Side-chain replacements in a nanobody against acyl carrier protein

A surface that mixes hydrophobic side chains with carboxylates poses a chemical problem: a binder must cover the oily groups without stripping the charged ones of water and leaving them unpaired. The site considered here, formed by helices and loops of an acyl carrier protein from the Terrabacteria group, is such a surface.

Target sequence: MDYALAIKSFLEDRFLVTFDEYITEDTDLFKAGVIESKGYLNILKFLQEDLDIEMTDEDLFLNVFVSLSSIIDFIEAKKVNS

Starting nanobody: EVQLVESGGGLVQPGGSLTLSCAASGFTFSSYGLAWYRQAPGKKRELVAGIAFIGFTGYMDSVKGRFTISRDNAKNSVYLQMNSLRAEDTAVYYCARKQSPYGTTSEDNLSWGQGTLVTVSS

In silico complex, binder last:
Amino acid sequence: MDYALAIKSFLEDRFLVTFDEYITEDTDLFKAGVIESKGYLNILKFLQEDLDIEMTDEDLFLNVFVSLSSIIDFIEAKKVNS
Amino acid sequence: EVQLVESGGGLVQPGGSLTLSCAASGFTFSSYGLAWYRQAPGKKRELVAGIAFIGFTGYMDSVKGRFTISRDNAKNSVYLQMNSLRAEDTAVYYCARKQSPYGTTSEDNLSWGQGTLVTVSS
């Protein structure tokens, strides 16, 4: 599965955004106003339920998932170590 | 520079209470989750309690019902209320956050305070 494409498509569809030269893969989506607390929970649900990403307590409490690139980095780290 | 400064530790009798504080500076506090870890002599550091940046909390089994984590984003602080303390709670307590949005949540990728000692002894 192309996890990077899957999460990118999820974010674009759920939050009605297009990643481009203005909202990039490194853009802080919370600071930009694209995502808020409920949207963050939707991202966690997507990662766990749709992508089957195993998350520890440390992952849940300490991660900062603020941009597309940070989410992709987390997914790739989990898949390499699983 | 990122700083996490723990305080509130001390000597307390079994059954007693303490409140630990972690004062944070050098970063946007409300954008980070925080956690309390502890390390007893000769043991590995262990996660005690966590609070996500959006506010949900969790605890290790041995402290559930006795410890409460909270945060005050206006004061850039996280707290650990410890009640019904036991000898097994004796440890240095550390406040931690992830070093950046990238990397794993392993100990090597966390930023730590210097710790505050809690001693539970008769």
């Amino acid at each position: 599965m192309d996890y990077a494409l899957a999460i990118k498509s999820f974010l674009e569809d759920r939050f009605l955004v297009t990643f481009d030269e203005y909202i990039t893969e490194d853009t802080d989506l919370f600071k930009a106003g694209v995502i808020e607390s409920k949207g963050y929970l939707n991202i966690l649900k997507f990662l766990q339920e749709d992508l089957d990403i195993e998350m520890t307590d440390e992952d849940l409490f300490l991660n900062v998932f603020v941009s597309l690139s940070s989410i992709i980095d987390f997914i790739e780290a989990k898949k390499v170590n699983s | 520079e990122v700083q996490l400064v723990e305080s509130g530790g001390g000597l307390v009798q079994p059954g007693g209470s303490l409140t630990l504080s972690c004062a944070a500076s050098g970063f946007t506090f409300s954008s980070y989750g925080l956690a309390w870890y502890r390390q007893a002599p000769g043991k590995k550091r262990e996660l005690v309690a966590g609070i996500a940046f959006i506010g949900f909390t969790g605890y290790m089994d041995s402290v559930k019902g006795r410890f409460t984590i909270s945060r005050d984003n206006a004061k850039n602080s996280v707290y650990l209320q410890m009640n019904s303390l036991r000898a097994e709670d004796t440890a240095v307590y550390y406040c931690a956050r992830k070093q950046s949005p990238y990397g794993t949540t392993s100990e090597d990728n966390l930023s730590w305070g210097q710790g505050t000692l809690v001693t539970v002894s008769s």

All structures, and all judgments of whether a replacement strengthens or weakens binding, are computed rather than measured. Numbering runs sequentially along each chain and follows no antibody scheme. Target residues are labelled as such; all others belong to the nanobody. Each variant is compared with its parent, the best design so far.

1. P101W replaces a CDR3 proline that rests against target V64. The bottom line is improved predicted binding, and this variant becomes the parent. The tryptophan spans target D28, V64, V66 and S67, although Y32 loses its hold on target V64. The broad indole probably helps by covering loop surface that proline leaves exposed.

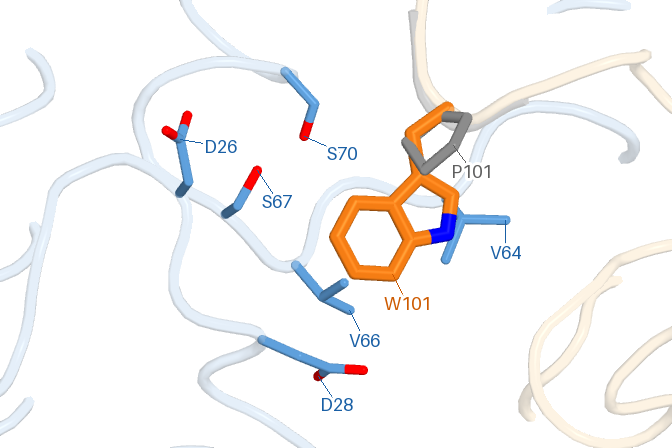
P101W with target D26, D28, V64, V66, S67 and S70, showing the old side chain in gray, the new in orange and target residues in blue. These views use one predicted model apiece and draw its polar contacts as dashes; the text follows the consensus of the predictions, so the two can differ.

2. F56I changes a CDR2 ring lying against target L41, L44, L60 and F61, while W101P removes the indole from target D28, V64, V66 and S67. This form is predicted to perform worse than the parent, which stays. Isoleucine reaches only target L41, and proline only target V64 and V66. Reduced coverage at either position could explain the loss.

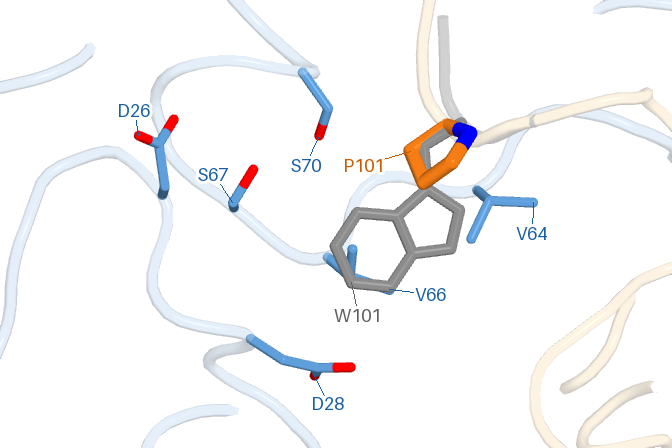
W101P with target D26, D28, V64, V66, S67 and S70.

3. I51V shortens a CDR2 residue that grazes target F61, and T105A removes a CDR3 threonine that touches target E58 and hydrogen-bonds to target D59. The computed advantage goes to the variant, and both replacements carry forward. V51 remains peripheral, but A105 fits against target E58, D59 and L62, its backbone hydrogen-bonding to target D59 and N63. G103 gains a backbone bond to target N63, and T104 meets target F74 and K78. Alanine may let the loop settle closer, though its effect is not isolated.

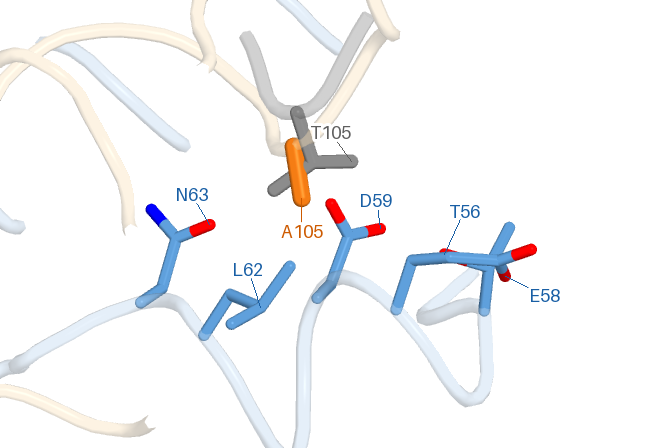
T105A with target T56, E58, D59, L62 and N63.

4. A96W enlarges an alanine at the base of CDR3 that only brushes target L62. With it applied, binding is expected to be greatly reduced, so the parent stands. No reliable bound arrangement emerges; possibly there is no room for an indole.

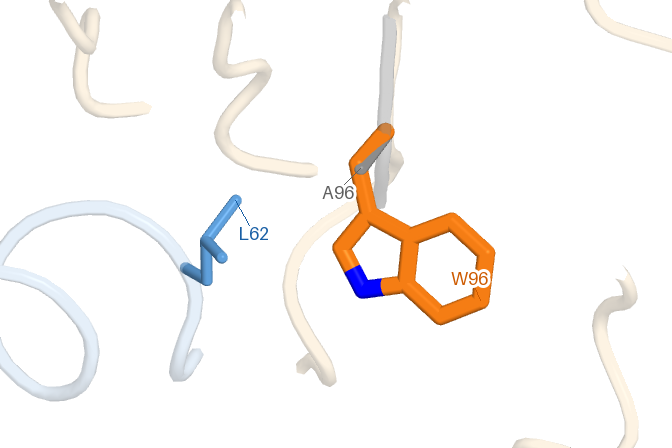
A96W near target L62, with the variant laid onto the parent's pose.

5. F56Y adds a hydroxyl to the ring contacting target L41, L44, L60 and F61, and T104S trims a residue touching target F74 and K78. Following these replacements, the modelled complex shows severely impaired binding, and neither is kept. Y56 retains its neighbours and hydrogen-bonds to the backbone of target L60, but S104 loses target K78, and A105 its bond to target N63. Both burying a hydroxyl and loosening CDR3 may contribute.

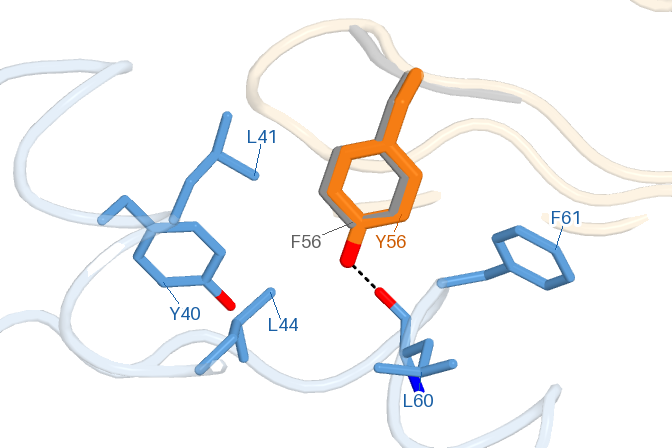
F56Y with target Y40, L41, L44, L60 and F61.

6. L34M alters a CDR1 leucine in marginal contact with target F61 and L62. The result is much poorer predicted binding, so leucine stays. Methionine is equally marginal, yet the backbone bonds from G103 and A105 to target N63 disappear. Its own contacts do not explain the loss; leucine may support CDR3 indirectly.

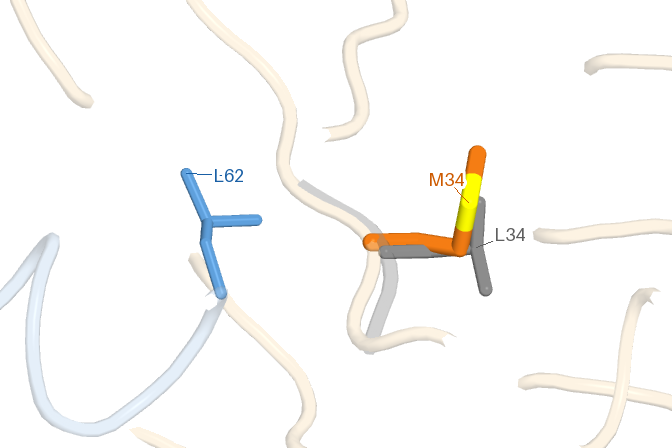
L34M near target L62.

7. L110F replaces a CDR3 leucine that leans on target L62. Against the target, this form is predicted to perform far worse than the parent and is dropped. Phenylalanine still meets target L62, and new hydrogen bonds join Y37 to target E58 and W101 to target V64. However, L47 leaves target F61, W101 leaves target D28, and Y102 loses its bond to target S69. The larger ring seems to shift the interface.

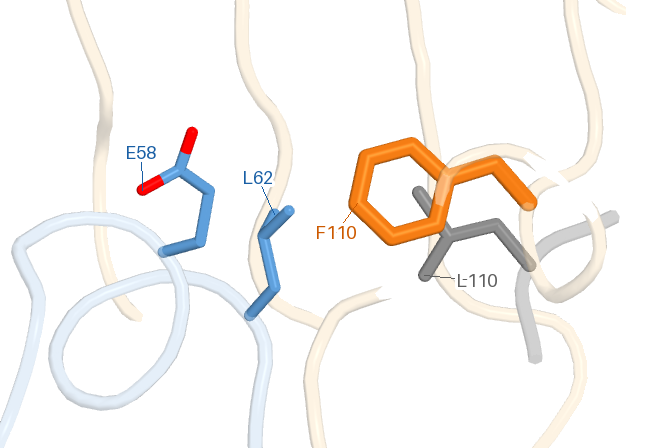
L110F with target E58 and L62.

8. W101L removes the indole from target D28, V64 and V66, while Y102R replaces a tyrosine that lies along target S69, S70 and D73 and hydrogen-bonds to the first of these. The parent holds the computed advantage and remains. Leucine touches only target V64, and arginine forms a salt bridge with target D73 but abandons the serines. The ion pair apparently cannot repay the lost aromatic coverage.

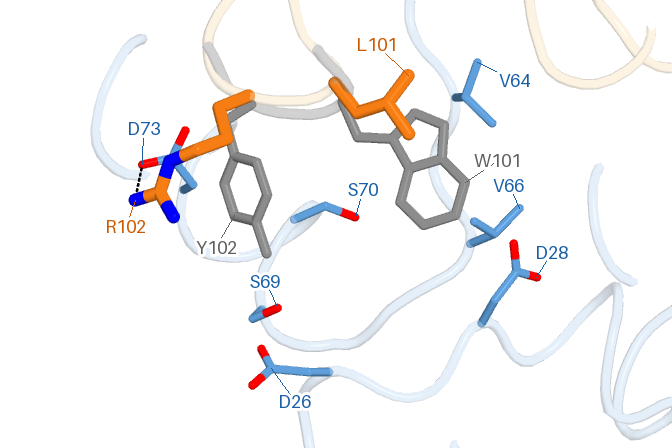
W101L and Y102R with target D26, D28, V64, V66, S69, S70 and D73.

9. S31Y enlarges a CDR1 serine that skims target V64. With this replacement, predicted binding is reduced, and serine is retained. Tyrosine makes only glancing contact with target K31 and V64, which leaves the decline unexplained.

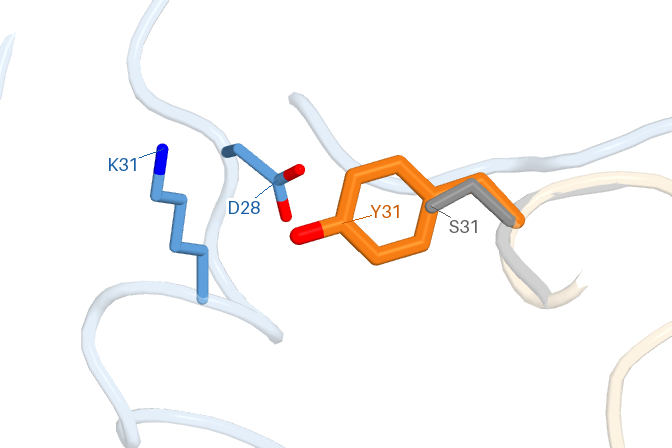
S31Y near target D28 and K31.

10. In CDR2, A52I enlarges a residue just within reach of target L60 and F61, and F53V removes a ring contacting target F30, Y40, V64 and V66. The resulting complex shows greatly impaired binding in the prediction, so the parent stays. I52 engages target Y40 and F61, but V53 finds no lasting partner, and F56 loses target L60 and F61. A vacancy at 53, crowding at 52, or both may be responsible.

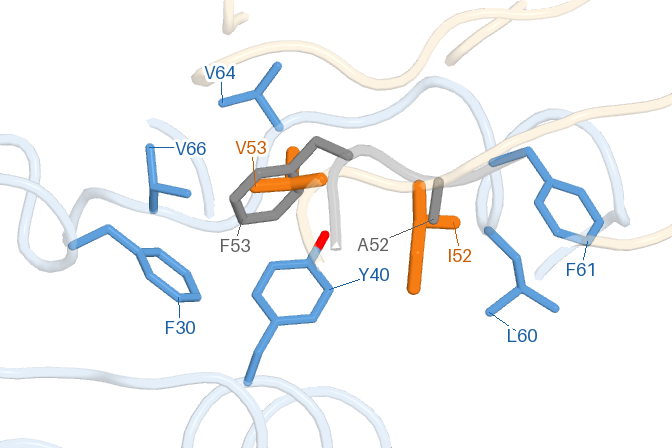
A52I and F53V with target F30, Y40, L60, F61, V64 and V66.

11. W101P takes the indole away from target D28, V64 and V66, and T104R replaces the threonine beside target F74 and K78. The bottom line is much poorer computed binding, and both are discarded. Proline keeps only target V64, and arginine makes no stable contact. Hydrogen bonds from Y102 to target S69 and from G103 to target N63 and D73 vanish, suggesting that CDR3 is unseated.

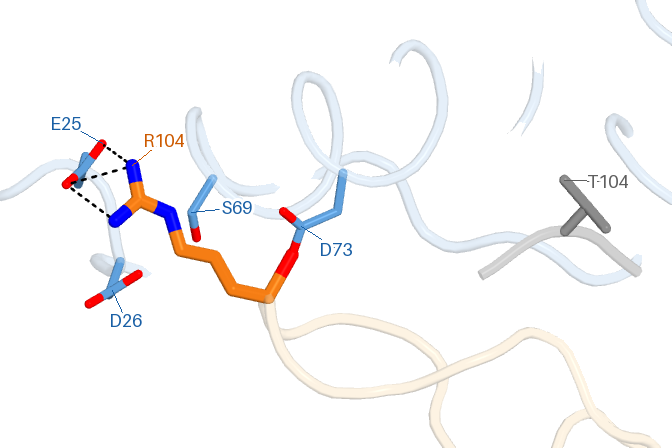
T104R with target E25, D26, S69 and D73, with the parent laid onto the variant's pose.

12. F56M replaces the ring against target L41, L44, L60 and F61, and Y102D the ring along target S69, S70 and D73. This form is expected to perform far worse than the parent, which stands. Methionine retains only target F61, while aspartate sits close to target D73. Lost hydrophobic contact and repulsion between carboxylates are both plausible causes.

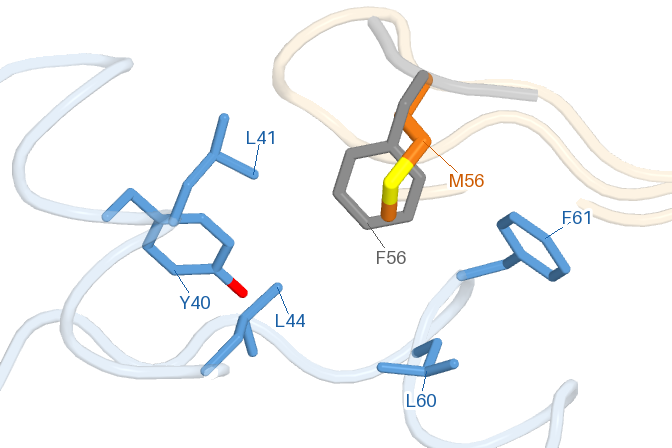
F56M with target Y40, L41, L44, L60 and F61.

13. T104N substitutes an amide for the threonine side chain touching target F74 and K78. The predicted advantage lies with the parent, so threonine stays. Like serine earlier, asparagine keeps only target F74, and the bond from A105 to target N63 is lost. Threonine's branched shape may help position the loop.

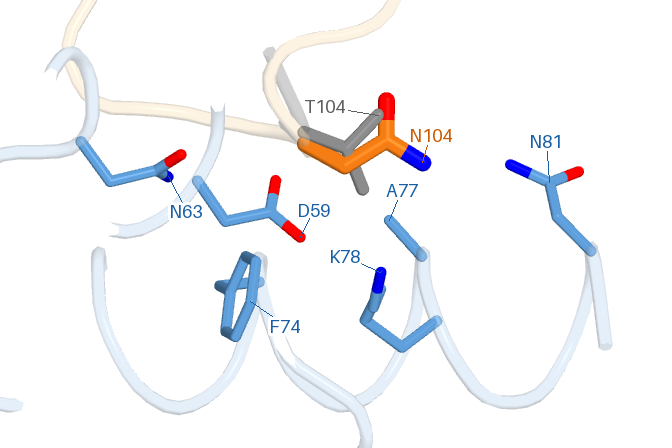
T104N with target D59, N63, F74, A77, K78 and N81.

14. G58P changes a CDR2 glycine at the fringe of target F61, and Y102G removes the side chain contacting target S69, S70 and D73. With both applied, modelled binding is sharply reduced, and neither carries forward. Proline presses against target F61, but F56 loses target L41 and L44, and G102 scarcely reaches the target. The variant probably suffers from a displaced CDR2, the missing tyrosine, or both.

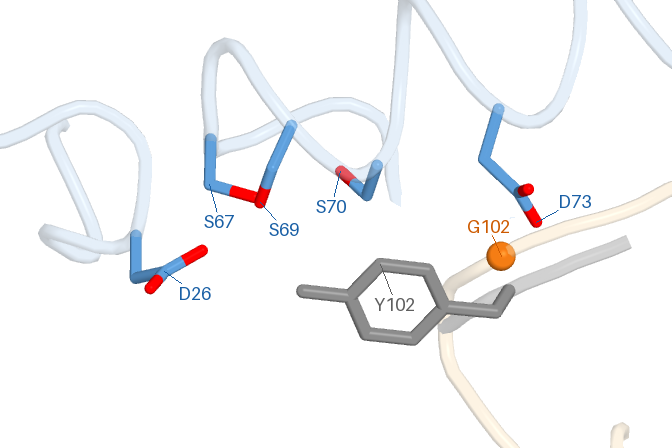
Y102G with target D26, S67, S69, S70 and D73.

15. F56Y, now alone, modifies the ring against target L41, L44, L60 and F61. Following it, the complex shows impaired predicted binding, and phenylalanine stays. Tyrosine preserves these contacts and again bonds to the backbone of target L60, so that bond probably fails to repay dehydrating the hydroxyl. The larger loss in variant 5 suggests that T104S adds its own cost there.

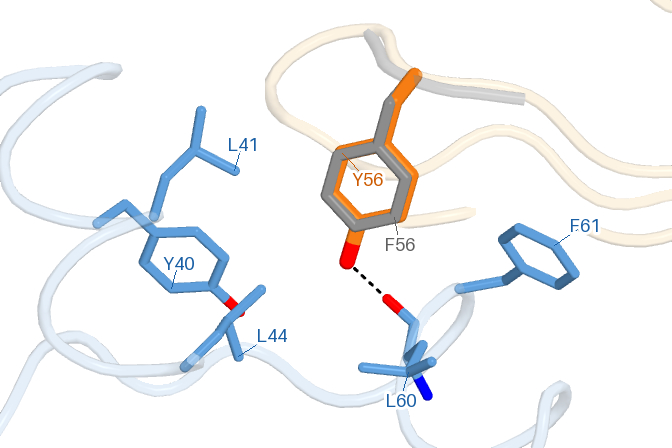
F56Y with target Y40, L41, L44, L60 and F61.

16. Y32W enlarges a CDR1 ring that only grazes target V64. The outcome is improved computed binding, and this variant becomes the parent. W32 rests against target V64, while W101 gains contact with target S67 and S70. The larger ring likely fills space beside the valine and helps seat W101.

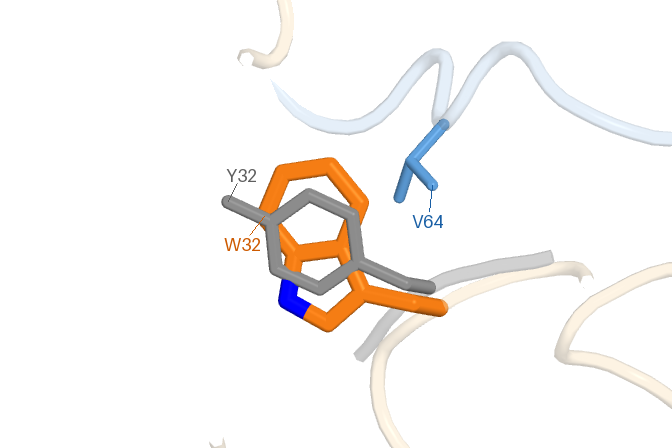
Y32W beside target V64.

17. G103F adds a side chain to a glycine whose backbone hydrogen-bonds to target N63 and D73. Against the target, this form is predicted to perform far worse than the parent and is set aside. Phenylalanine reaches target A77, but those bonds are lost, as is the bond from A105 to target N63. Bulk here probably prevents the backbone's close approach.

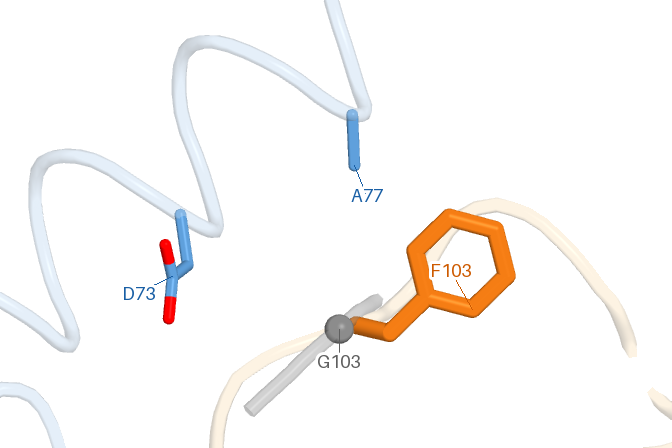
G103F with target D73 and A77.

18. F53D puts a carboxylate in place of the ring among target F30, Y40, V64 and V66. The computed advantage goes to the parent by a wide margin, and phenylalanine is kept. Aspartate merely brushes target Y40 and V64, while I54 loses target F30 and F56 loses target L60. A short, charged group presumably cannot cover this hydrophobic patch.

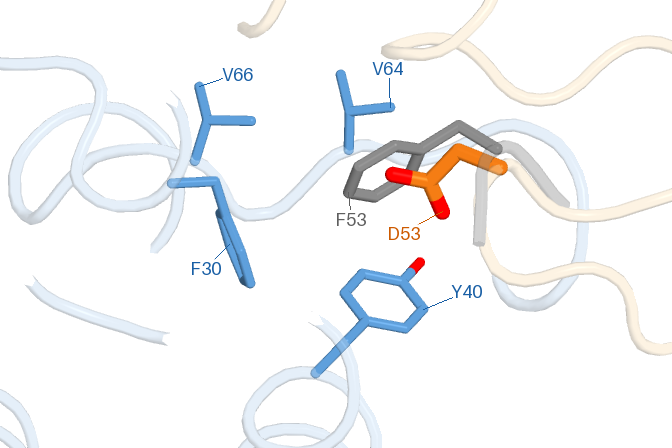
F53D with target F30, Y40, V64 and V66.

19. F56I replaces the ring contacting target L41, L44, L60 and F61, and Y102K the tyrosine along target S69, S70 and D73. With these applied, binding is expected to fall greatly, leaving the parent in place. Isoleucine holds only target L41, lysine only target D73, and W101 loses target V64. Diminished aromatic contact is the likely cause, although the replacements' shares cannot be separated.

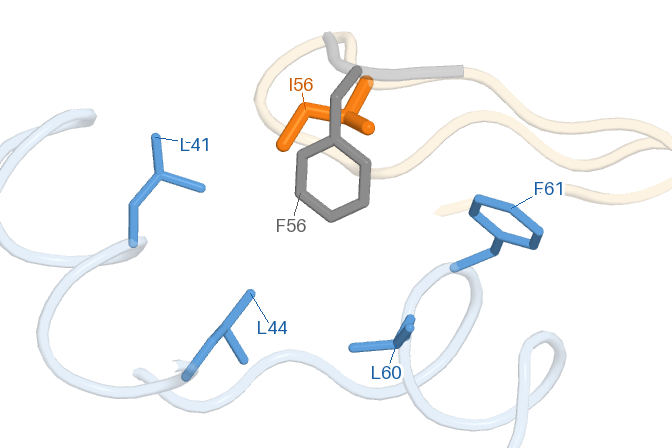
F56I with target L41, L44, L60 and F61.

The best design of the series is variant 16, which carries Y32W, I51V, P101W and T105A. It is predicted to bind far better than the starting nanobody, and its interface is modelled with confidence.

Final sequence: EVQLVESGGGLVQPGGSLTLSCAASGFTFSSWGLAWYRQAPGKKRELVAGVAFIGFTGYMDSVKGRFTISRDNAKNSVYLQMNSLRAEDTAVYYCARKQSWYGTASEDNLSWGQGTLVTVSS

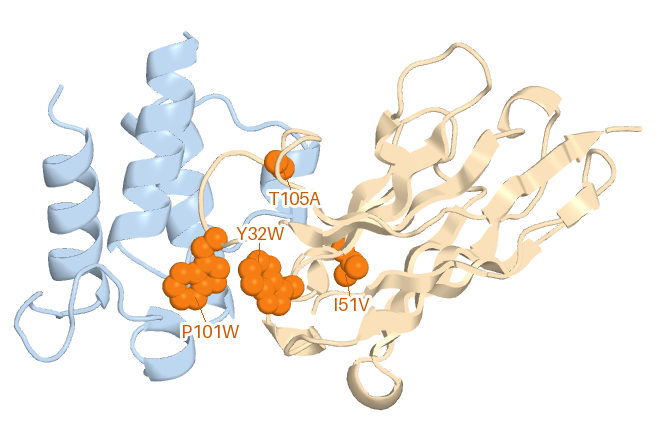
The final complex, with the target pale blue, the nanobody pale orange and side chains that differ from the start as orange spheres.

For this target, the predictions favor aromatic coverage of the hydrophobic surface. In CDR2, phenylalanine at 53 covers target F30, Y40, V64 and V66, and phenylalanine at 56 covers target L41, L44, L60 and F61, with I54 alongside. Tryptophans at 32 and 101 suit the loop around target V64, while A35, Y37, K98 and L110 surround target L62.

At the polar part of the site, they favor a closely fitting, uncharged CDR3 tip: tyrosine at 102, glycine at 103, threonine at 104 and, tested only together with V51, alanine at 105. This stretch meets target D59, N63 and D73 through backbone hydrogen bonds.

They disfavor charge at 53, a hydroxyl at 56, methionine at 34 and added bulk at 31, 96, 103 or 110. Non-aromatic residues at 56 and charged ones at 102 or 104 also fare poorly, though only paired replacements test them. A new hydrogen bond or salt bridge is not enough to improve predicted binding when it comes with a hydroxyl in hydrophobic surroundings or a loss of existing contacts.